# Minibinder mutations against archaeal Ribonuclease P

The target is Ribonuclease P from Archaea.

Target sequence: MPRSRSKKNRRKQRAHAHSAHLSSLLLDSSMPMAVRHNAARHLRKVSMRHRISLISSINHAICRNCQSALIPGKSSRVRIRSGIRCTTCLNCGHVRRFGSQSKSGGGYDF

Starting design, a 70-residue minibinder: SMSPYDLRIQGLLVRPLRDNIRALREEDSPGHREFLKDNIRYYIGELKQFPPDNPEVARLIREGERAVRQ

Backbone model:
């Protein structure tokens, strides 16, 4: 009878653990870029399937268009234009703008 | 003896693969089973990008491949 709550907790813990492993792969500069790209792609899938909120730094490291990893100087290019940081995905060309002027509009920044 | 790189592969790919296979054997919800199978496929794909120097890892990959077919 009390076991359904335990199973739900175990599933949630497992999903969070999986997300943590993927985040570690995504941020690990010692890993091949192919692995980091695949981690970003799978992390997006896991986040959506289980409705896991990713912290801002991880969200900003995943391309919204092609889900490639966004690693400045490797798989993304960062430019500052008129006080706005523009990140370009080098895999698909998608540009994402991070406003430097508004705290409420940008969310967390890392 | 394992290099620091091999130790990270064990912690980030091998252990999660084993854990997801174990979890799949105990899961009866179709939606959660598909989630676990998808995780297993992911880790197998990443492990295959590295030389198959460890027969225990090769055995684990085969176990995972069988598990996702069920």
């Amino acid at each position: 009878m009390p076991r359904s709550r335990s199973k739900k907790n175990r599933r949630k813990q497992r999903a969070h653990a999986h997300s943590a492993h993927l985040s570690s792969l995504l941020l690990d500069s010692s890993m091949p870029m192919a692995v980091r790209h695949n981690a970003a792609r799978h992390l997006r899938k896991v986040s959506m399937r289980h409705r896991i909120s990713l912290i801002s730094s991880i969200n900003h490291a995943i391309c919204r268009n092609c889900q490639s990893a966004l690693i400045p100087g490797k798989s993304s290019r960062v430019r500052i234009r008129s006080g706005i940081r523009c990140t370009t995905c080098l895999n698909c060309g998608h540009v994402r703008r991070f406003g430097s002027q508004s705290k409420s509009g940008g969310g967390y920044d890392f | 003896s394992m290099s620091p790189y091999d130790l990270r592969i064990q912690g980030l790919l091998v252990r999660p693969l084993r854990d997801n296979i174990r979890a799949l054997r105990e899961e009866d919800s179709p939606g959660h089973r598909e989630f676990l199978k998808d995780n297993i496929r992911y880790y197998i794909g990443e492990l295959k990008q590295f030389p198959p120097d460890n027969p225990e890892v090769a055995r684990l990959i085969r176990e995972g491949e069988r598990a996702v077919r069920q």

Every structure here, and every gain or loss in binding, is computed rather than measured.

## Arg8Lys and Ala23Gly

Relative to the starting design, the current lead, Arg8Lys with Ala23Gly makes a far poorer predicted binder. In the lead's first helix, Arg8 forms a salt bridge with target Asp28, and Ala23 rests against target Arg14. The mutant cannot be placed reliably on the target. Lysine keeps the charge but offers fewer hydrogen bonds, while glycine removes a contact and tends to loosen helices, so either could be responsible.

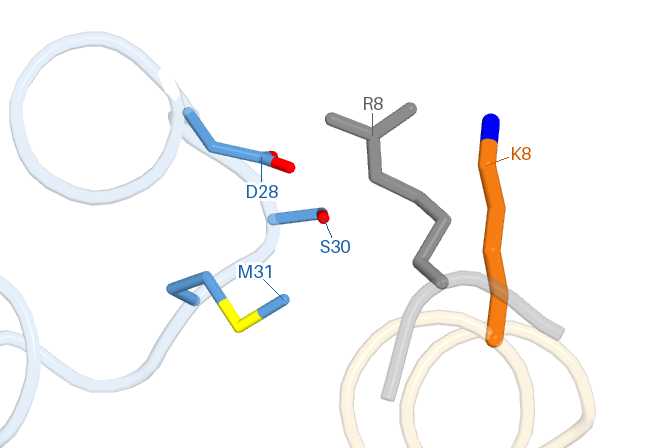
Arg8Lys, laid onto the lead's pose near target Asp28, Ser30 and Met31, with the old side chain gray, the new one orange and target residues blue. Dashes in these pictures mark polar contacts in a single prediction; the discussion ignores those that don't recur across predictions.

## Ala23Asp and Glu46Leu

When Ala23Asp and Glu46Leu enter the lead, predicted binding declines sharply, leaving no dependable pose. Glu46, in the binder's second helix, lies against target Asn38 and hydrogen-bonds to it, which a leucine side chain cannot do. Aspartate at 23 might pair with target Arg14, but it is a poor helix former. Any benefit it brings does not rescue the pair.

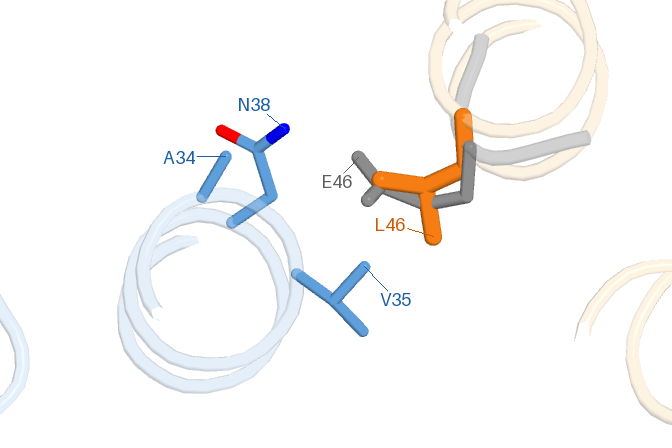
Glu46Leu beside target Ala34, Val35 and Asn38.

## Asn39Phe and Tyr42Val

Of the lead and the Asn39Phe/Tyr42Val mutant, the better predicted binder is the lead, by far. On the binder's second helix, Asn39 hydrogen-bonds to target His18 and His42, while Tyr42 spans target Leu22, Leu25, Asn38, Ala39 and His42. The mutant finds no convincing pose. Phenylalanine cannot make those hydrogen bonds, and valine is probably too small to cover the tyrosine's patch.

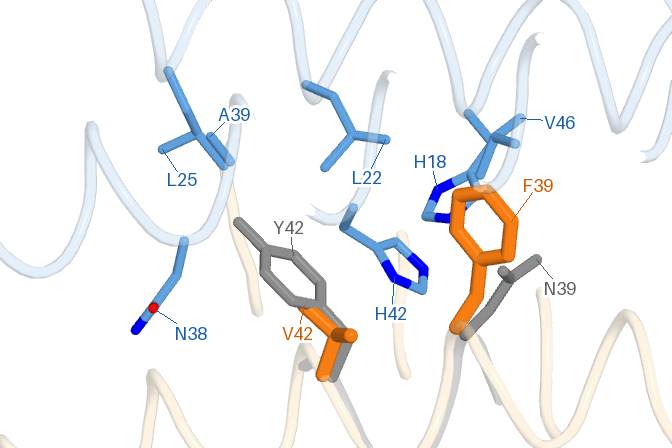
Tyr42Val and Asn39Phe, laid onto the lead's pose among target His18, Leu22, Leu25, Asn38, Ala39, His42 and Val46.

## Phe35Gln and Glu46His

Phe35Gln with Glu46His likely makes a much looser binder than the lead. Binder Phe35, in the second helix, nestles against target Ala15, Val46, Arg49 and His50, and glutamine is a polar, flexible substitute for that ring. Histidine at 46 may not reproduce the glutamate's bond to target Asn38. With the mutant's placement uncertain, both explanations remain inferences.

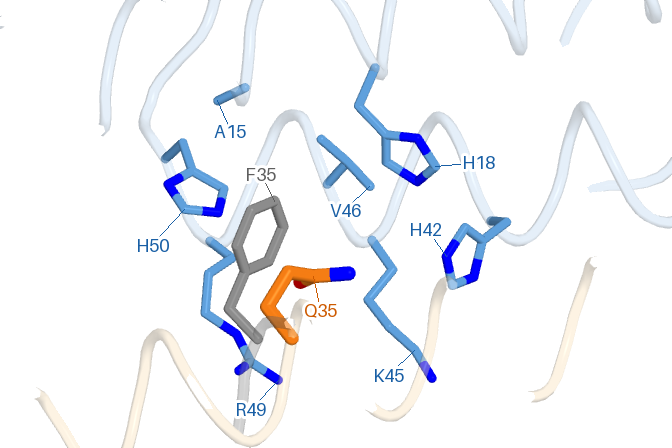
Phe35Gln among target Ala15, His18, His42, Lys45, Val46, Arg49 and His50.

## Ile9Glu and Ala23Ile

Carrying Ile9Glu and Ala23Ile, the modelled complex appears far less stable than the lead's and has no reliable arrangement. Binder Ile9, in the first helix, makes a hydrophobic contact with target Met31, where a charge is probably costly. Isoleucine at 23 may crowd target Arg14. Glycine, aspartate and isoleucine have each now fared badly there, though always alongside another mutation.

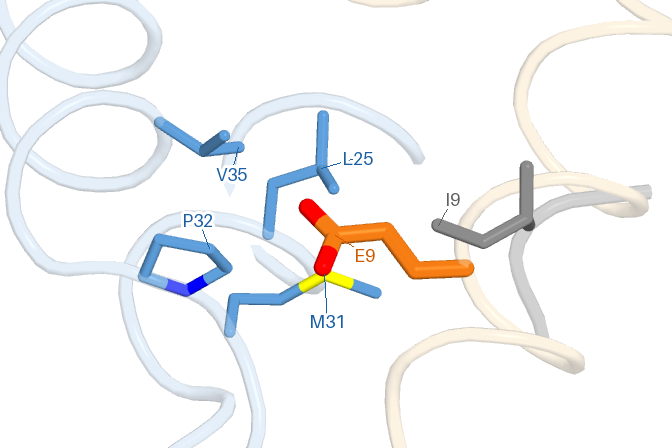
Ile9Glu, laid onto the lead's pose near target Leu25, Met31, Pro32 and Val35.

## Pro16Ile and Gln49Met

The binder with Pro16Ile and Gln49Met is predicted to underperform the lead badly, with no credible pose. Pro16, in the binder's first helix, sits against target His21, and replacing it may alter both that fit and the shape of the helix. Gln49, in the second helix, only grazes target Ala34, Val35 and Asn38, so it has little contact to lose.

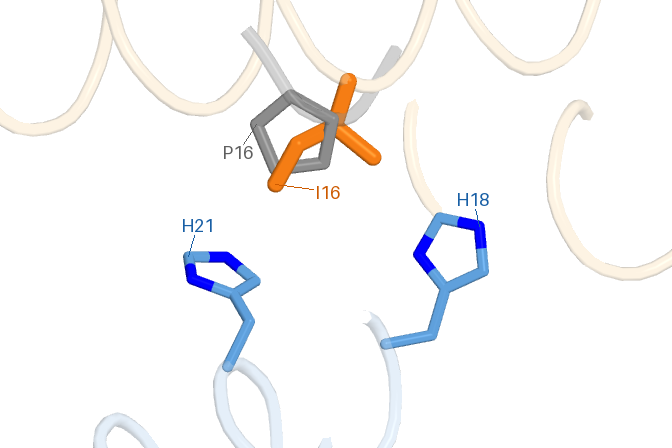
Pro16Ile beside target His18 and His21.

## Glu27Tyr and Phe50Val

Relative to the lead, Glu27Tyr with Phe50Val gives a far weaker predicted binder whose position is unresolved. Both are loop residues in the binder: Glu27 forms a salt bridge with target Arg11, and Phe50 covers target Pro32 and Val35. Tyrosine removes the charge and valine shortens the hydrophobic reach, plausibly weakening both ends of the interface.

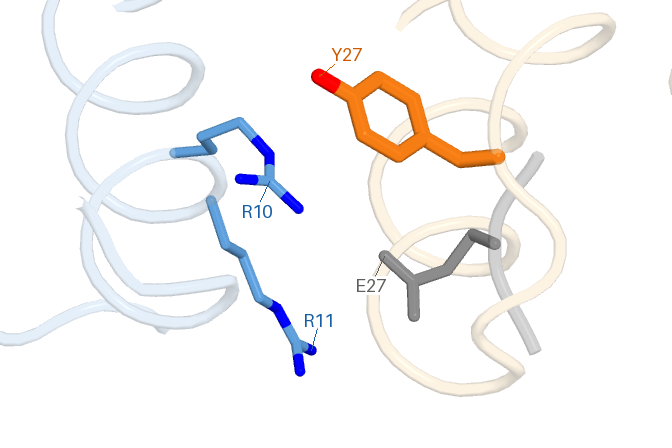
Glu27Tyr near target Arg10 and Arg11.

## Phe35Gln and Asn39Asp

When Phe35Gln and Asn39Asp enter the lead, predicted binding declines plainly. The binder adopts a different pose. Gln35 merely brushes target Arg77, in place of the phenylalanine's broad contact, and Asp39 forms a salt bridge with target Arg79, away from the two histidines. Losing the ring may release the binder from its site, but the pair does not isolate either mutation.

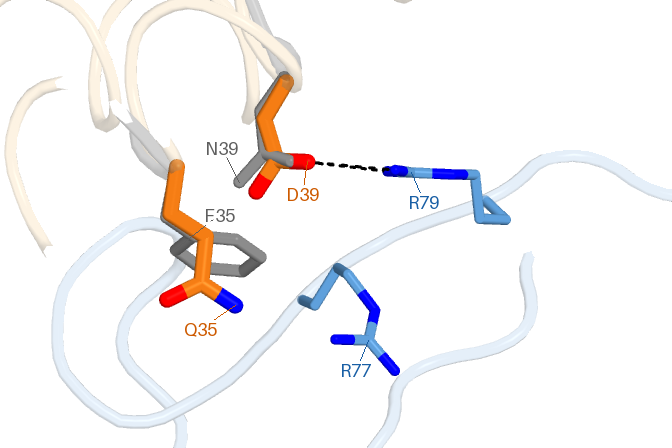
Phe35Gln and Asn39Asp near target Arg77 and Arg79, with the old binder laid onto the new pose.

## Asp28Tyr and Phe50Met

Between the lead and the Asp28Tyr/Phe50Met mutant, the prediction strongly favors the lead. Binder Asp28, in the loop between the helices, forms a salt bridge with target Lys7 that tyrosine cannot keep. Methionine at 50 stays hydrophobic but may fit target Pro32 and Val35 less well than a ring. No trustworthy pose emerges to tell these effects apart.

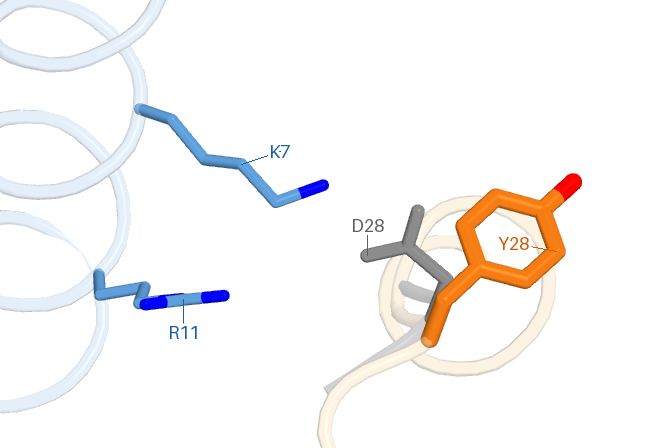
Asp28Tyr near target Lys7 and Arg11.

## Glu27Asp and Tyr43Met

Glu27Asp with Tyr43Met is expected to make a much looser binder than the lead, with no settled pose. Binder Tyr43, in the second helix, both leans on target His18 and hydrogen-bonds to it, and methionine has neither its ring nor its hydroxyl. Aspartate at 27 keeps the charge but may be too short to reach target Arg11.

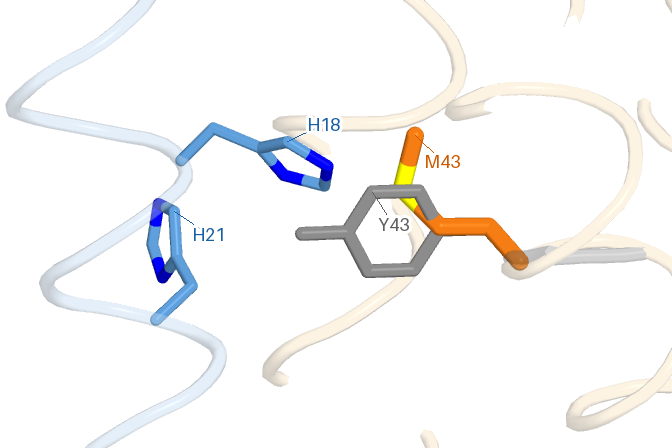
Tyr43Met, laid onto the lead's pose beside target His18 and His21.

## Tyr5Arg and Gln49Ala

Carrying Tyr5Arg and Gln49Ala, the modelled complex appears far more stable than the lead's. Tyr5, early in the binder's first helix, only skims target Ser30 and Pro32. Arg5 hydrogen-bonds to the backbone of Ser30 and lies along Pro32, a good use of a long side chain with a donor tip. Ala49 gives up the glutamine's faint contacts.

Elsewhere, binder Phe35 gains contact with target Ile52 and binder Asp38 bonds to target His50, while binder Leu12 loses target Leu25. Arg5 is the more visible explanation, but Ala49 may contribute. Both mutations pass into the new lead.

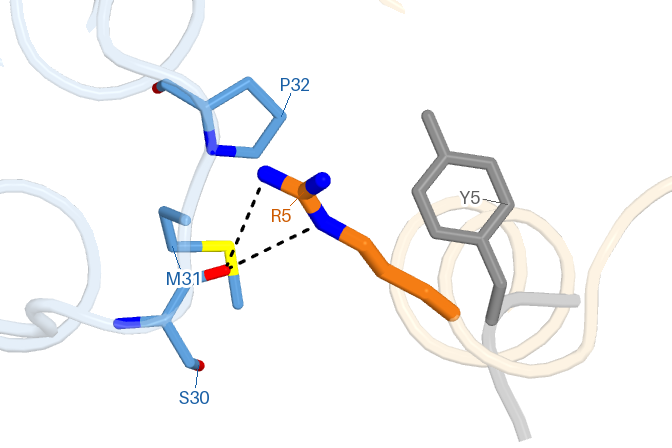
Tyr5Arg beside target Ser30, Met31 and Pro32, with the old binder laid onto the new pose.

## Glu26Gly and Asn39His

The binder with Glu26Gly and Asn39His falls far short of the new lead in predicted binding and cannot be positioned with confidence. Binder Glu26 has no lasting target contact, so glycine would more likely act by loosening the end of the first helix. Histidine at 39, like phenylalanine earlier, may be too bulky beside target His18 and His42.

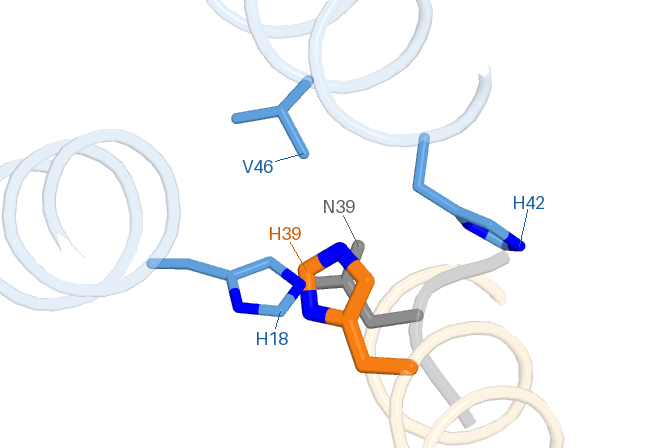
Asn39His near target His18, His42 and Val46.

## Pro16Ile and Glu27Lys

Relative to the lead, Pro16Ile with Glu27Lys makes a far poorer predicted binder, lacking a dependable pose. Binder Glu27 lies against target Arg11 and forms a salt bridge with it, whereas lysine would probably be repelled. The proline's fit against target His21 is also changed again, so charge reversal cannot take all the blame.

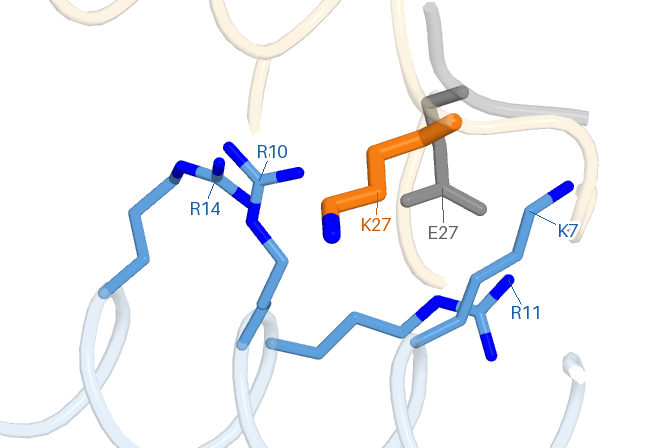
Glu27Lys, laid onto the lead's pose near target Lys7, Arg10, Arg11 and Arg14.

## Glu27Lys and Asp28Trp

When Glu27Lys and Asp28Trp enter the lead, predicted binding drops steeply. The pose shifts, and the binder loop's salt bridges to target Lys7 and Arg11 disappear. Lys27 finds no steady partner, while Trp28 rests on target Lys74. Binder Leu12, His32 and Phe35 also lose contacts with target His21, Arg11 and Ala15, respectively. The acidic loop seems to help hold the whole binder in register.

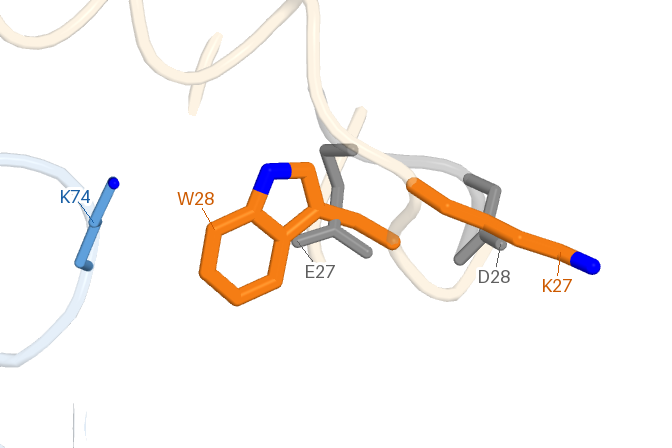
Asp28Trp and Glu27Lys with target Lys74, the old binder laid onto the new pose.

## Ile9Val and Asn39Asp

Of the lead and the Ile9Val/Asn39Asp mutant, the plainly better predicted binder is the mutant. Val9 keeps the isoleucine's contacts with target Met31 and Pro32. Asp39 gives up the hydrogen bond to target His18 but still touches it, keeps the bond to His42 and adds a salt bridge with Arg49. Binder Leu12 regains target Leu25, and binder Phe35 trades target Ala15 and His18 for Arg49. Binder Glu27 loses its packing against target Arg11, though their salt bridge remains.

Aspartate adds a complementary charge without adding bulk, which may explain the gain, although Val9 is not tested alone. Its earlier poor showing came with Phe35Gln, suggesting that it needs the ring to hold this pose. Both mutations are carried forward.

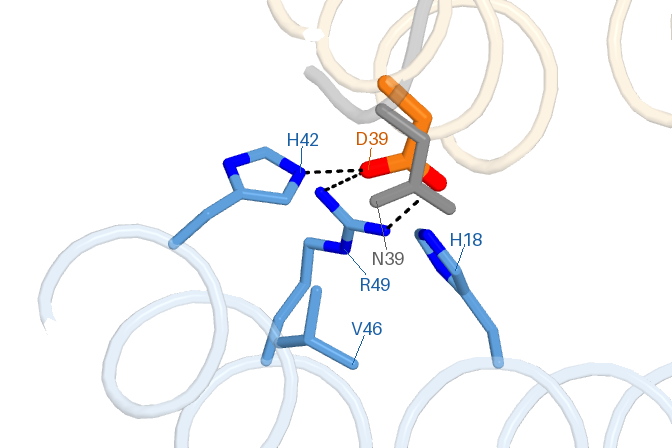
Asn39Asp among target His18, His42, Val46 and Arg49.

## Asp38Tyr and Tyr43Phe

Asp38Tyr with Tyr43Phe likely makes a far looser binder than the updated lead, and its pose is uncertain. Binder Asp38, in the second helix, forms salt bridges with target Lys45 and Arg49, which tyrosine cannot replace. Phenylalanine at 43 keeps the ring but lacks the hydroxyl for bonding to target His18. Either loss could matter.

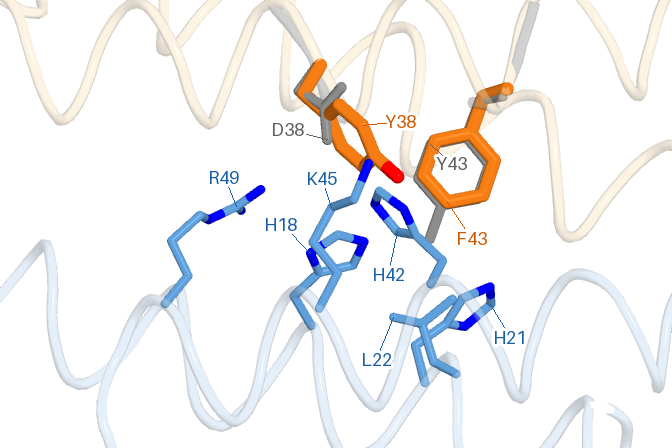
Tyr43Phe and Asp38Tyr, laid onto the lead's pose near target His18, His21, Leu22, His42, Lys45 and Arg49.

## Asn20Lys and Asp38Asn

Carrying Asn20Lys and Asp38Asn, the modelled complex appears much less stable than the lead's, with no reliable placement. Asparagine at binder position 38 keeps the shape but removes the charge facing target Lys45 and Arg49. Asn20, in the binder's first helix, makes only glancing contact with target His18, but lysine there brings positive charge toward an already basic surface. Both plausibly weaken the attraction.

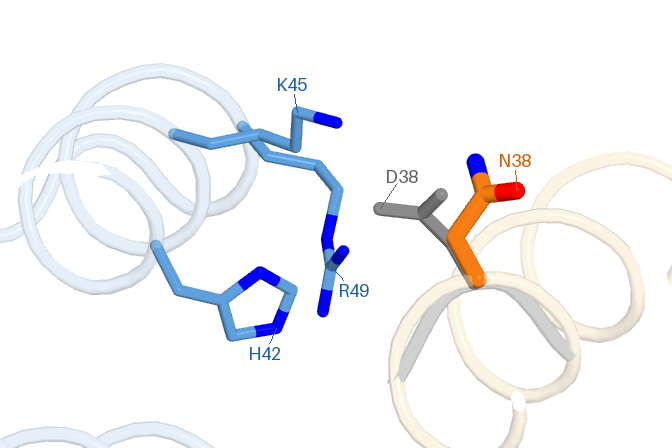
Asp38Asn, laid onto the lead's pose near target His42, Lys45 and Arg49.

## What the target wants from a binder

The best design carries Tyr5Arg, Ile9Val, Asn39Asp and Gln49Ala. It is predicted to bind far better than the starting design, with a confidently modelled interface.

Final sequence: SMSPRDLRVQGLLVRPLRDNIRALREEDSPGHREFLKDDIRYYIGELKAFPPDNPEVARLIREGERAVRQ

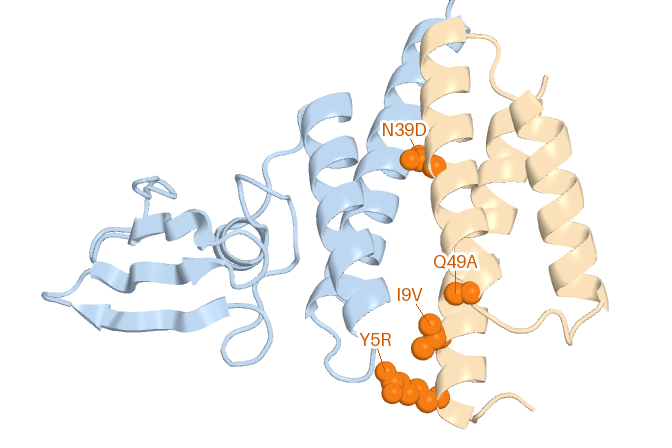
The whole final complex, with the target pale blue, the binder pale orange and side chains that differ from the start as orange spheres.

The predictions favor acidic binder residues opposite the target's basic helices: Glu27 for target Arg11, Asp28 for Lys7, Asp38 for Lys45 and Arg49, and a compact Asp39 for His42 and Arg49. Positive charge suits the target's loop, where binder Arg8 pairs with target Asp28 and binder Arg5 reaches the Ser30 backbone.

They also favor aromatic rings on the binder's second helix: Phe35 against target Arg49 and His50, Tyr42 against Leu22, Asn38 and His42, and Tyr43 bonded to His18. Binder Glu46 supplies a hydrogen bond to target Asn38. On the first helix, Val9 and Leu12 provide hydrophobic cover for target Met31, Pro32 and Leu25, while the compact Pro16 and Ala23 fit against target His21 and Arg14.

The predictions argue against removing or reversing the binder's interface acids, replacing its interface aromatics, putting a ring at 39 or a charge at 9, and introducing glycine into the first helix. Every mutant pairs two mutations, so these preferences are firmer as a pattern than at any single position.